# Shaping an antibody against a thioredoxin family protein

The target is a thioredoxin family protein from Mycoplasmatota, or possibly one domain of it.

Target sequence: METLLWKEAQEKIEKGVVLLEFFVTWCGDCKMMQPVMETVSEHFKDNKNVQIIKVNAEESGLFRKAGTRFEVLKVPTQLVLKDGEILFKNFEYCPKEKLIQEVEKALTK

Starting antibody Fv, heavy-chain and light-chain variable domains: VH: QVQLVQSGAEVKKPGSSVKVSCKASGYSLSNAFVSWVRQAPGQGLEWIGGIFDLLGFINYNAKFQGRVTITVDKSTTTAYMELSSLRSEDTAVYFCARKESDNSFSSMAVWGQGTTVTVSS VL: DIQMTQSPSSLSASVGDRVTITCKASQSIEKGLAWYQQKPGKAPKFLIYAADLLDSGVPDRFSGSGSGTDFTLTISSLQPEDFATYFCQQTYDLPYTFGQGTKLEIK

Folding the sequences together gives this model.
Amino acid sequence: METLLWKEAQEKIEKGVVLLEFFVTWCGDCKMMQPVMETVSEHFKDNKNVQIIKVNAEESGLFRKAGTRFEVLKVPTQLVLKDGEILFKNFEYCPKEKLIQEVEKALTK
Amino acid sequence: QVQLVQSGAEVKKPGSSVKVSCKASGYSLSNAFVSWVRQAPGQGLEWIGGIFDLLGFINYNAKFQGRVTITVDKSTTTAYMELSSLRSEDTAVYFCARKESDNSFSSMAVWGQGTTVTVSS
Amino acid sequence: DIQMTQSPSSLSASVGDRVTITCKASQSIEKGLAWYQQKPGKAPKFLIYAADLLDSGVPDRFSGSGSGTDFTLTISSLQPEDFATYFCQQTYDLPYTFGQGTKLEIK
């Protein structure tokens, strides 16, 4: 699992299966999700077809921008992408089991 | 509308324990961050700890670590806070509070009515 | 732990006055700040999150501002129901911590 600058993340999210989380550093909800994201990252650690990427929503300029590709209206926001297509999106809290399920679904699509 | 209803006032002796309950109506407590906060007479607010049961997340203020336990009972939609080794300084009103689900930044949007705990000899 | 310091500790004002309460964090908390109103014998009532966003149903005479370490709650035209104690809380890091409160009294 990597925290990337948005410029770097943009290059990586267009291919393969990506679990993408947007956060801000002053968000308590984001900190509560950190152990969940770490567990999901450990689950897929040996699967080179899965990338898990975190992006600072403020640094990216995407925070609370309606009508945009990802519409990061709340933080944290989790997305599962397959070749740049959004297959799953969740605001705030998501259990590890649901995140793992959605990534596995994306791998078989 | 979500309501949090707490157990009644308690009078305790030093060295004993207290367990305060916080029952939700109209919403689950397992899928929200639930905090416990206390307010000593004439004093400010002090965060004791919190639990997000669905995520397996528990955090205690270091001041209370070792003598506080916070739990959620899913079947009764009730949160509990147990504080042991009570001393006179623990006399306070104890509140449960939970985050509103539509607000990423609020930690304590919905509050219980408070439970007065008095610790005296 | 992040210390939150409010000023003033008490304030006397009249209905219709504009009032300002400040809150200072011991380190940058960016916009991770909430404001609460508390009346005697009651639980706190949530007002403002993310330093400057009003909770649903909060009158628009309430506003918040600030980022980093210095924050302000403003009531633009004080109403009789606004006499209460106000607390700030940082939502940046655990343990959550509160300012000591500002008591707003009728003059």

The site includes the target loop around W26, a helix carrying D29, K31 and M32, and neighbouring loops bearing V75, E92 and Y93. Numbering runs sequentially along each chain and follows no antibody scheme. All structures are computed, and every outcome comes from comparing predicted interfaces, not from measurement.

## 1. Heavy-chain position 57

Changing F to L at heavy-chain position 57 leaves predicted binding about the same. Either side chain rests against target M32. The pose shifts, bringing light-chain Y96 against target G28 and costing heavy-chain S104 hydrogen bonds to target V75 and E92. The starting design remains the current lead.

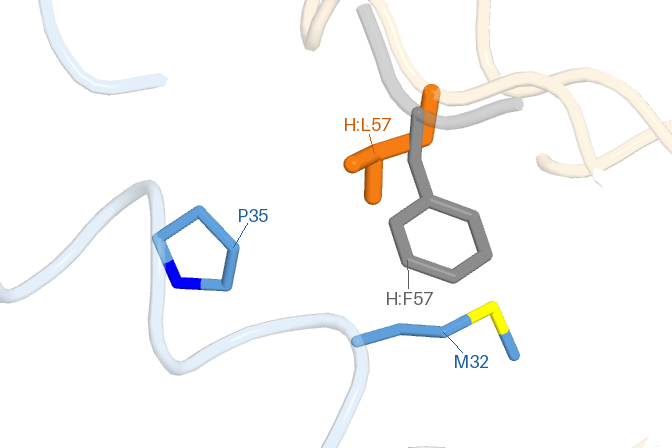
Heavy-chain F to L at position 57, with the old side chain gray, the new one orange, and target M32 and P35 blue. Throughout, dashed lines are the polar contacts of just the one model drawn; the text goes by what most predictions agree on, which may be fewer bonds.

## 2. Light-chain position 96

With Y to G at light-chain position 96, computed binding goes down sharply. The tyrosine only grazes target G28 and M32, yet without it the antibody cannot be placed reliably. Its ring may support the surrounding loops.

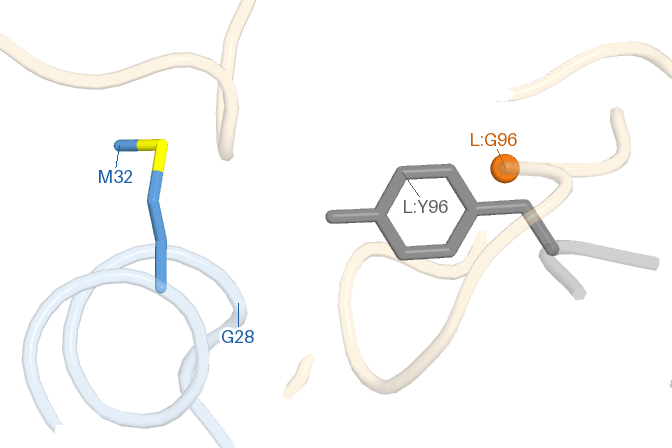
Light-chain Y to G at position 96, near target G28 and M32.

## 3. Light-chain position 93

The mutant with D to E at light-chain position 93 comes out behind in the prediction. The aspartate just reaches target K31, and the new pose is uncertain. Since the charge is unchanged, the extra length may be the problem.

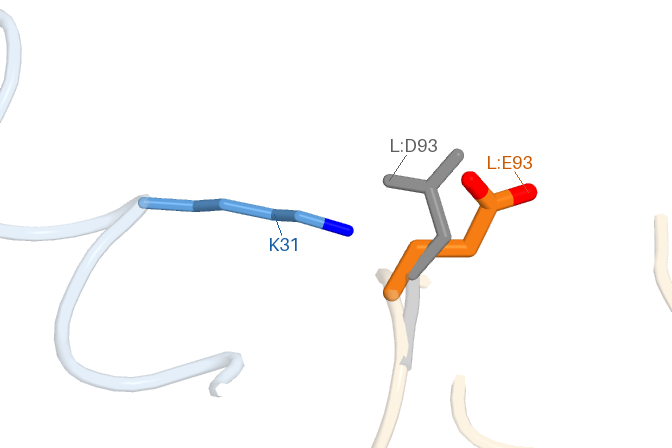
Light-chain D to E at position 93, beside target K31.

## 4. Light-chain position 96

For Y to L at light-chain position 96, predicted affinity is lower. No dependable pose shows how leucine meets target G28 and M32. It costs less than glycine, suggesting that bulk partly substitutes for the aromatic ring.

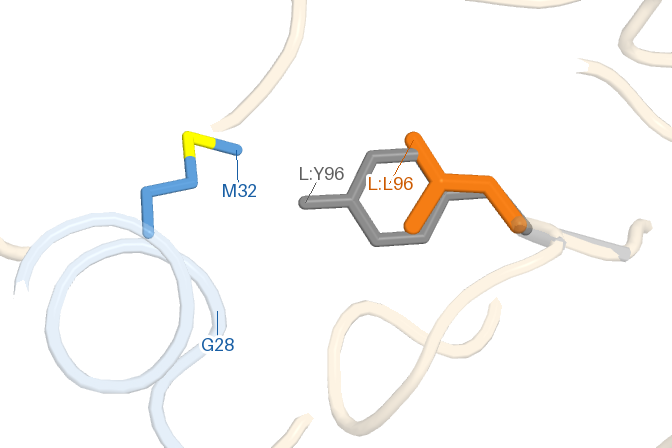
Light-chain Y to L at position 96, overlaid on the earlier pose with target G28 and M32.

## 5. Heavy-chain 55 and light-chain 30

Combining L to F at heavy-chain position 55 with E to I at light-chain position 30 makes predicted binding much weaker. The leucine nestles among target M33, V36 and Y93, while the glutamate hydrogen-bonds to target T25 and lies against W26. Phenylalanine may crowd its patch, and isoleucine's side chain cannot hydrogen-bond, but the pose is unresolved and the effects are inseparable.

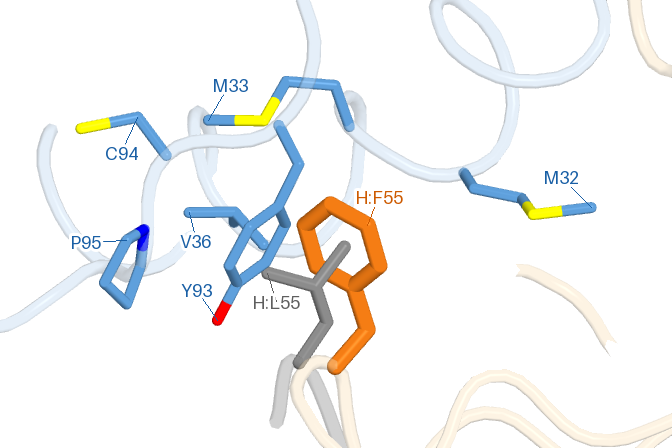
Heavy-chain L to F at position 55, among target M32, M33, V36 and Y93.

## 6. Heavy-chain 99 and light-chain 32

With K to M at heavy-chain position 99 and G to V at light-chain position 32, the mutant falls far behind in the prediction. The lysine forms salt bridges with target D29 and E92, which neutral methionine cannot replace. Valine adds bulk where glycine skims target W26. Either could explain why no reliable pose emerges.

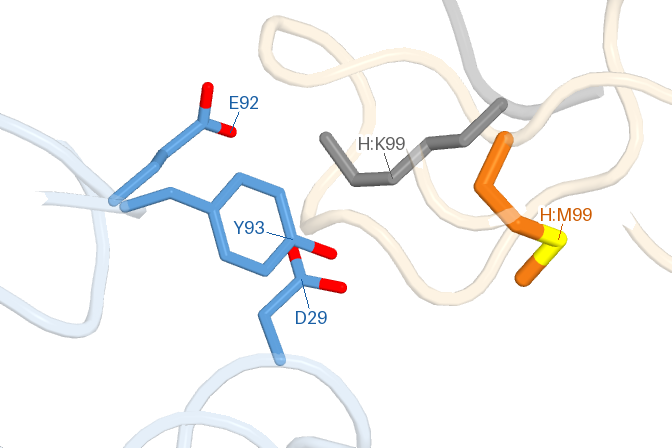
Heavy-chain K to M at position 99, overlaid on the earlier pose with target D29, E92 and Y93.

## 7. Heavy-chain 102 and light-chain 30

After D to Q at heavy-chain position 102 and E to H at light-chain position 30, computed binding goes down. The aspartate only brushes target K74 and E92, so disturbing the glutamate's hydrogen bond to target T25 is a plausible cause. The new contacts are uncertain, however, and neither mutation is isolated.

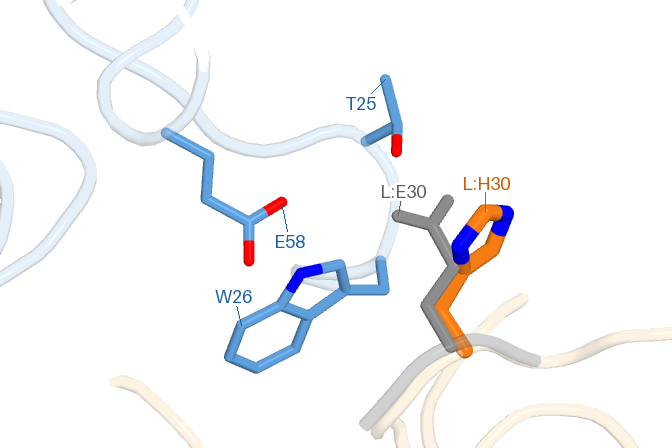
Light-chain E to H at position 30, near target T25, W26 and E58.

## 8. Heavy-chain position 99

On its own, K to P at heavy-chain position 99 gives far lower predicted affinity. The pose becomes unreliable. Proline cannot pair with target D29 and E92 and also constrains the backbone, so both charge and CDR-H3 shape may suffer.

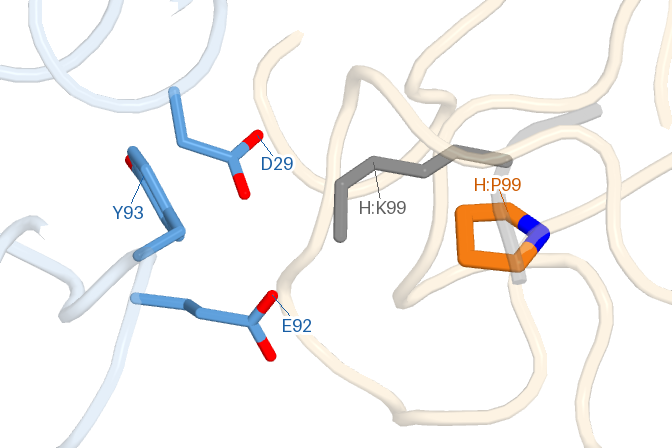
Heavy-chain K to P at position 99, with target D29, E92 and Y93.

## 9. Heavy-chain 33 and light-chain 96

This mutant pairs F to R at heavy-chain position 33 with Y to I at light-chain position 96, and predicted binding is much weaker. The phenylalanine lies against target M32, which the tyrosine also grazes. No trustworthy pose results, perhaps because this greasy residue loses its aromatic neighbours and gains a charged one.

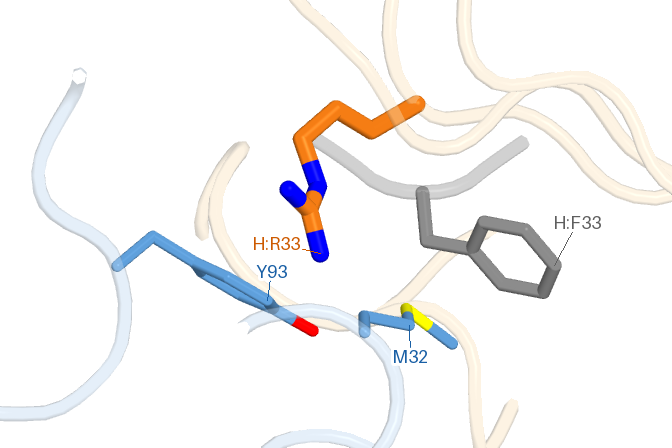
Heavy-chain F to R at position 33, overlaid on the earlier pose with target M32 and Y93.

## 10. Heavy-chain positions 56 and 102

With heavy-chain G to D at position 56 and D to S at position 102, computed binding goes up greatly. Position 56, previously without steady contact, now just reaches target K96. The serine still brushes target K74 but no longer E92. Elsewhere, heavy-chain F52 meets target M32, heavy-chain K99 trades packing against target D29 for a hydrogen bond to target Y93, and light-chain Y92 gains a backbone hydrogen bond with target G28.

Adding an acid near a lysine and removing one near a glutamate could both help, so neither earns sole credit. This mutant becomes the current lead.

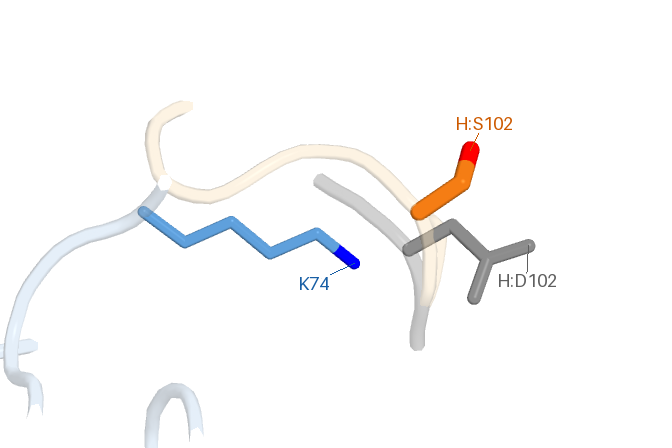
Heavy-chain D to S at position 102, beside target K74.

## 11. Heavy-chain 103 and light-chain 53

Together, N to W at heavy-chain position 103 and L to Q at light-chain position 53 lower predicted affinity sharply. Where asparagine skims target E92, tryptophan leans on target L73 and K74; position 53 stays marginal to target R64. Light-chain K31 gains a salt bridge with target E58, but heavy-chain S104 loses its packing and hydrogen bond at target V75. That loss may outweigh the gains.

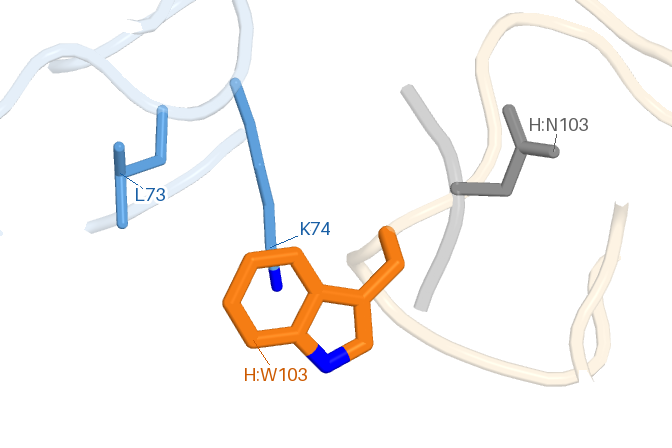
Heavy-chain N to W at position 103, with target L73 and K74.

## 12. Heavy-chain position 100

The mutation E to D at heavy-chain position 100 comes out ahead in the prediction. Neither residue steadily touches the target, and heavy-chain K99 loses its hydrogen bond to target Y93, so the contacts do not explain the gain. The mutation joins the current lead.

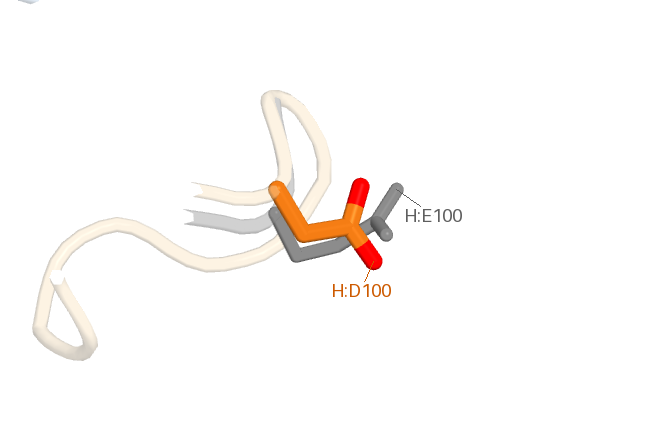
Heavy-chain E to D at position 100, with no target residue close enough to draw.

## 13. Heavy-chain 101 and light-chain 92

With S to G at heavy-chain position 101 and Y to L at light-chain position 92, predicted binding is far weaker. Position 101 keeps its backbone hydrogen bond to target K74. Leucine contacts target W26 and K31 but lacks the tyrosine's backbone hydrogen bonds to target G28 and K31, and light-chain Y96 loses its bond to the target D29 backbone. This suggests a disturbed CDR-L3, though glycine's flexibility may contribute.

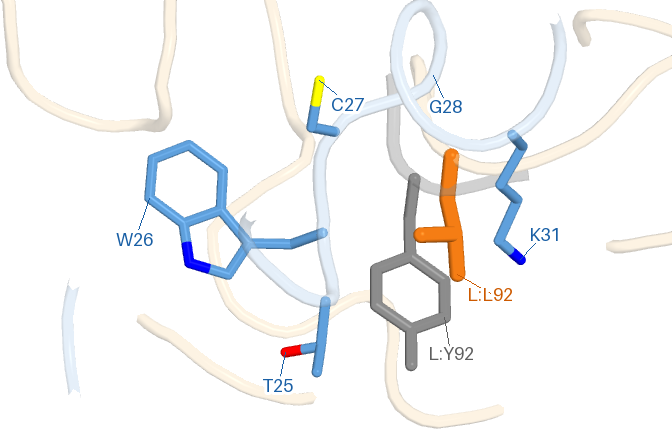
Light-chain Y to L at position 92, near target W26, G28 and K31.

## 14. Heavy-chain 99 and light-chain 32

Pairing K to P at heavy-chain position 99 with G to S at light-chain position 32 sends computed binding steeply down. The lysine pairs with target E92 and lies along Y93, while the mutant has no dependable pose. Proline alone is very costly in mutant 8, so the effect of serine near target W26 remains unknown.

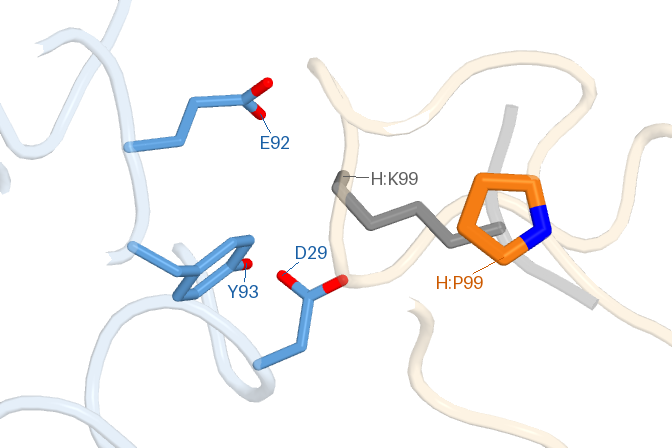
Heavy-chain K to P at position 99, overlaid on the earlier pose with target D29, E92 and Y93.

## 15. Light-chain positions 32 and 93

Light-chain G to F at position 32 and D to Y at position 93 put the mutant far behind in the prediction. The glycine sits at the edge of target W26, and the aspartate near target G28 and K31. Large rings may not fit here, and a useful charge may be lost, but the pose is too uncertain to tell.

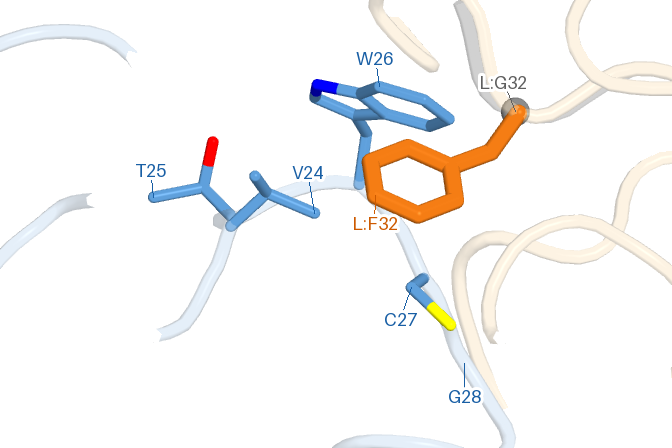
Light-chain G to F at position 32, overlaid on the earlier pose with target V24 through G28.

## 16. Heavy-chain 55 and light-chain 30

Applied to the current lead, L to F at heavy-chain position 55 and E to I at light-chain position 30 again give much lower predicted affinity. Here the leucine contacts target M32 as well as M33, V36 and Y93, and the glutamate still bonds to target T25. As with mutant 5, no reliable pose appears.

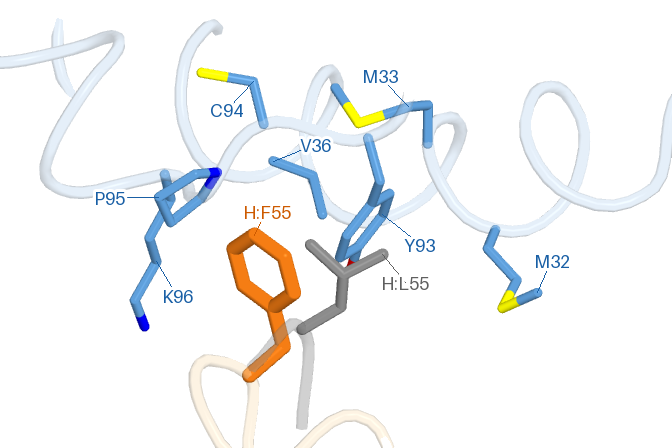
Heavy-chain L to F at position 55, near target M32, M33, V36 and Y93.

## 17. Heavy-chain 34 and light-chain 96

With V to L at heavy-chain position 34 and Y to W at light-chain position 96, predicted binding is stronger. Position 34 has no steady target contact either way. The tyrosine rests on target G28 and hydrogen-bonds to the D29 backbone, whereas tryptophan lies against both residues. Heavy-chain D56 also ends up near the like-charged target E97.

A preference for a large aromatic would fit every variant at position 96, although the leucine may help from within. Both mutations enter the current lead.

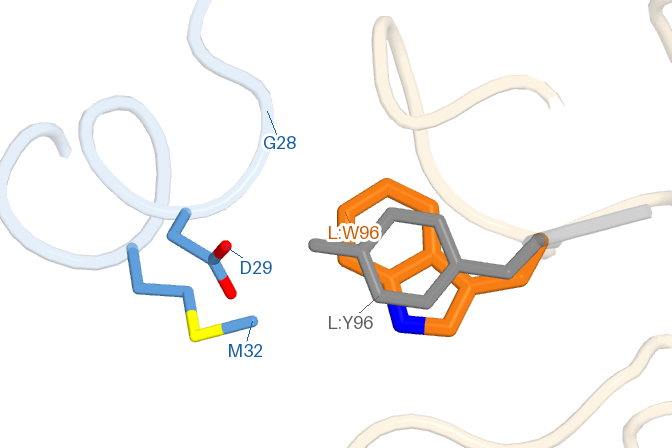
Light-chain Y to W at position 96, with target G28, D29 and M32.

## 18. Heavy-chain positions 54 and 107

After heavy-chain L to M at position 54 and S to R at position 107, computed binding goes down markedly. Methionine keeps the contact with target P95. Arginine replaces serine's hydrogen bond to target D29 with packing and a salt bridge, and bonds to target Y93, while heavy-chain L55 loses target M32. These contacts do not readily explain so large a drop, though accommodating a bulky cation may be costly.

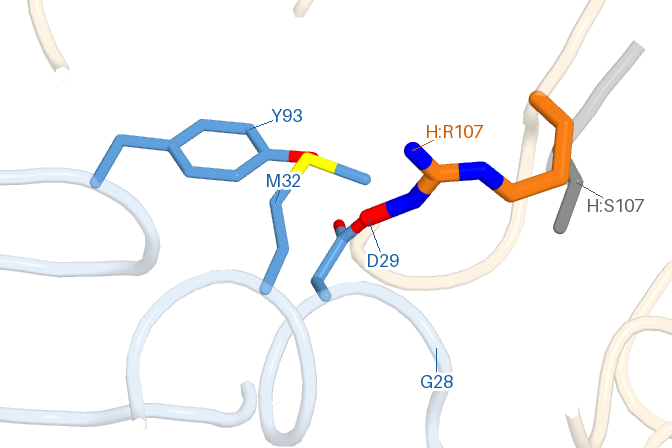
Heavy-chain S to R at position 107, among target G28, D29, M32 and Y93.

## The final design and what the target wants

Mutant 17 is the best overall, with far stronger predicted binding than the start. It carries heavy-chain L34, D56, D100 and S102, and light-chain W96.

Final sequence: VH: QVQLVQSGAEVKKPGSSVKVSCKASGYSLSNAFLSWVRQAPGQGLEWIGGIFDLLDFINYNAKFQGRVTITVDKSTTTAYMELSSLRSEDTAVYFCARKDSSNSFSSMAVWGQGTTVTVSS VL: DIQMTQSPSSLSASVGDRVTITCKASQSIEKGLAWYQQKPGKAPKFLIYAADLLDSGVPDRFSGSGSGTDFTLTISSLQPEDFATYFCQQTYDLPWTFGQGTKLEIK

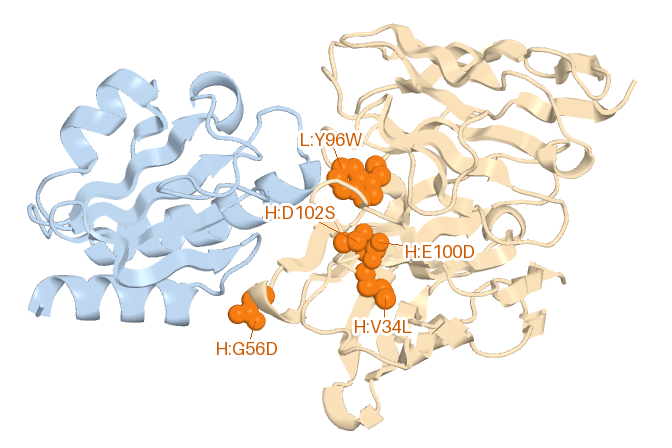
The final complex, with the target pale blue, the binder pale orange and side chains that differ from the start as orange spheres.

The predictions favor hydrophobic cover for two patches. Heavy-chain F33, F52, L54, L55 and F57 cover the target surface around M32, Y93 and P95, with leucine tolerated at 57. Heavy-chain F105 and light-chain E30, K31, A50 and Y92 surround target W26. Light-chain position 96 appears to need a large aromatic against target G28 and D29.

Among polar contacts, they favor heavy-chain K99 by target E92, and the small heavy-chain S104 and S107 bonding to target V75 and D29, respectively. Acids at light-chain 93 and heavy-chain 56 pair with target K31 and K96. Heavy-chain D56 and S102 are favored as a pair, as is the shorter acid at heavy-chain 100.

The predictions argue against proline at heavy-chain 99, glutamate at light-chain 93 and nonaromatic residues at light-chain 96. On the less certain evidence of paired mutations, they also discourage replacing light-chain E30 or Y92, or adding bulk at light-chain 32 or heavy-chain 55, 103 and 107, even where that bulk makes new contacts.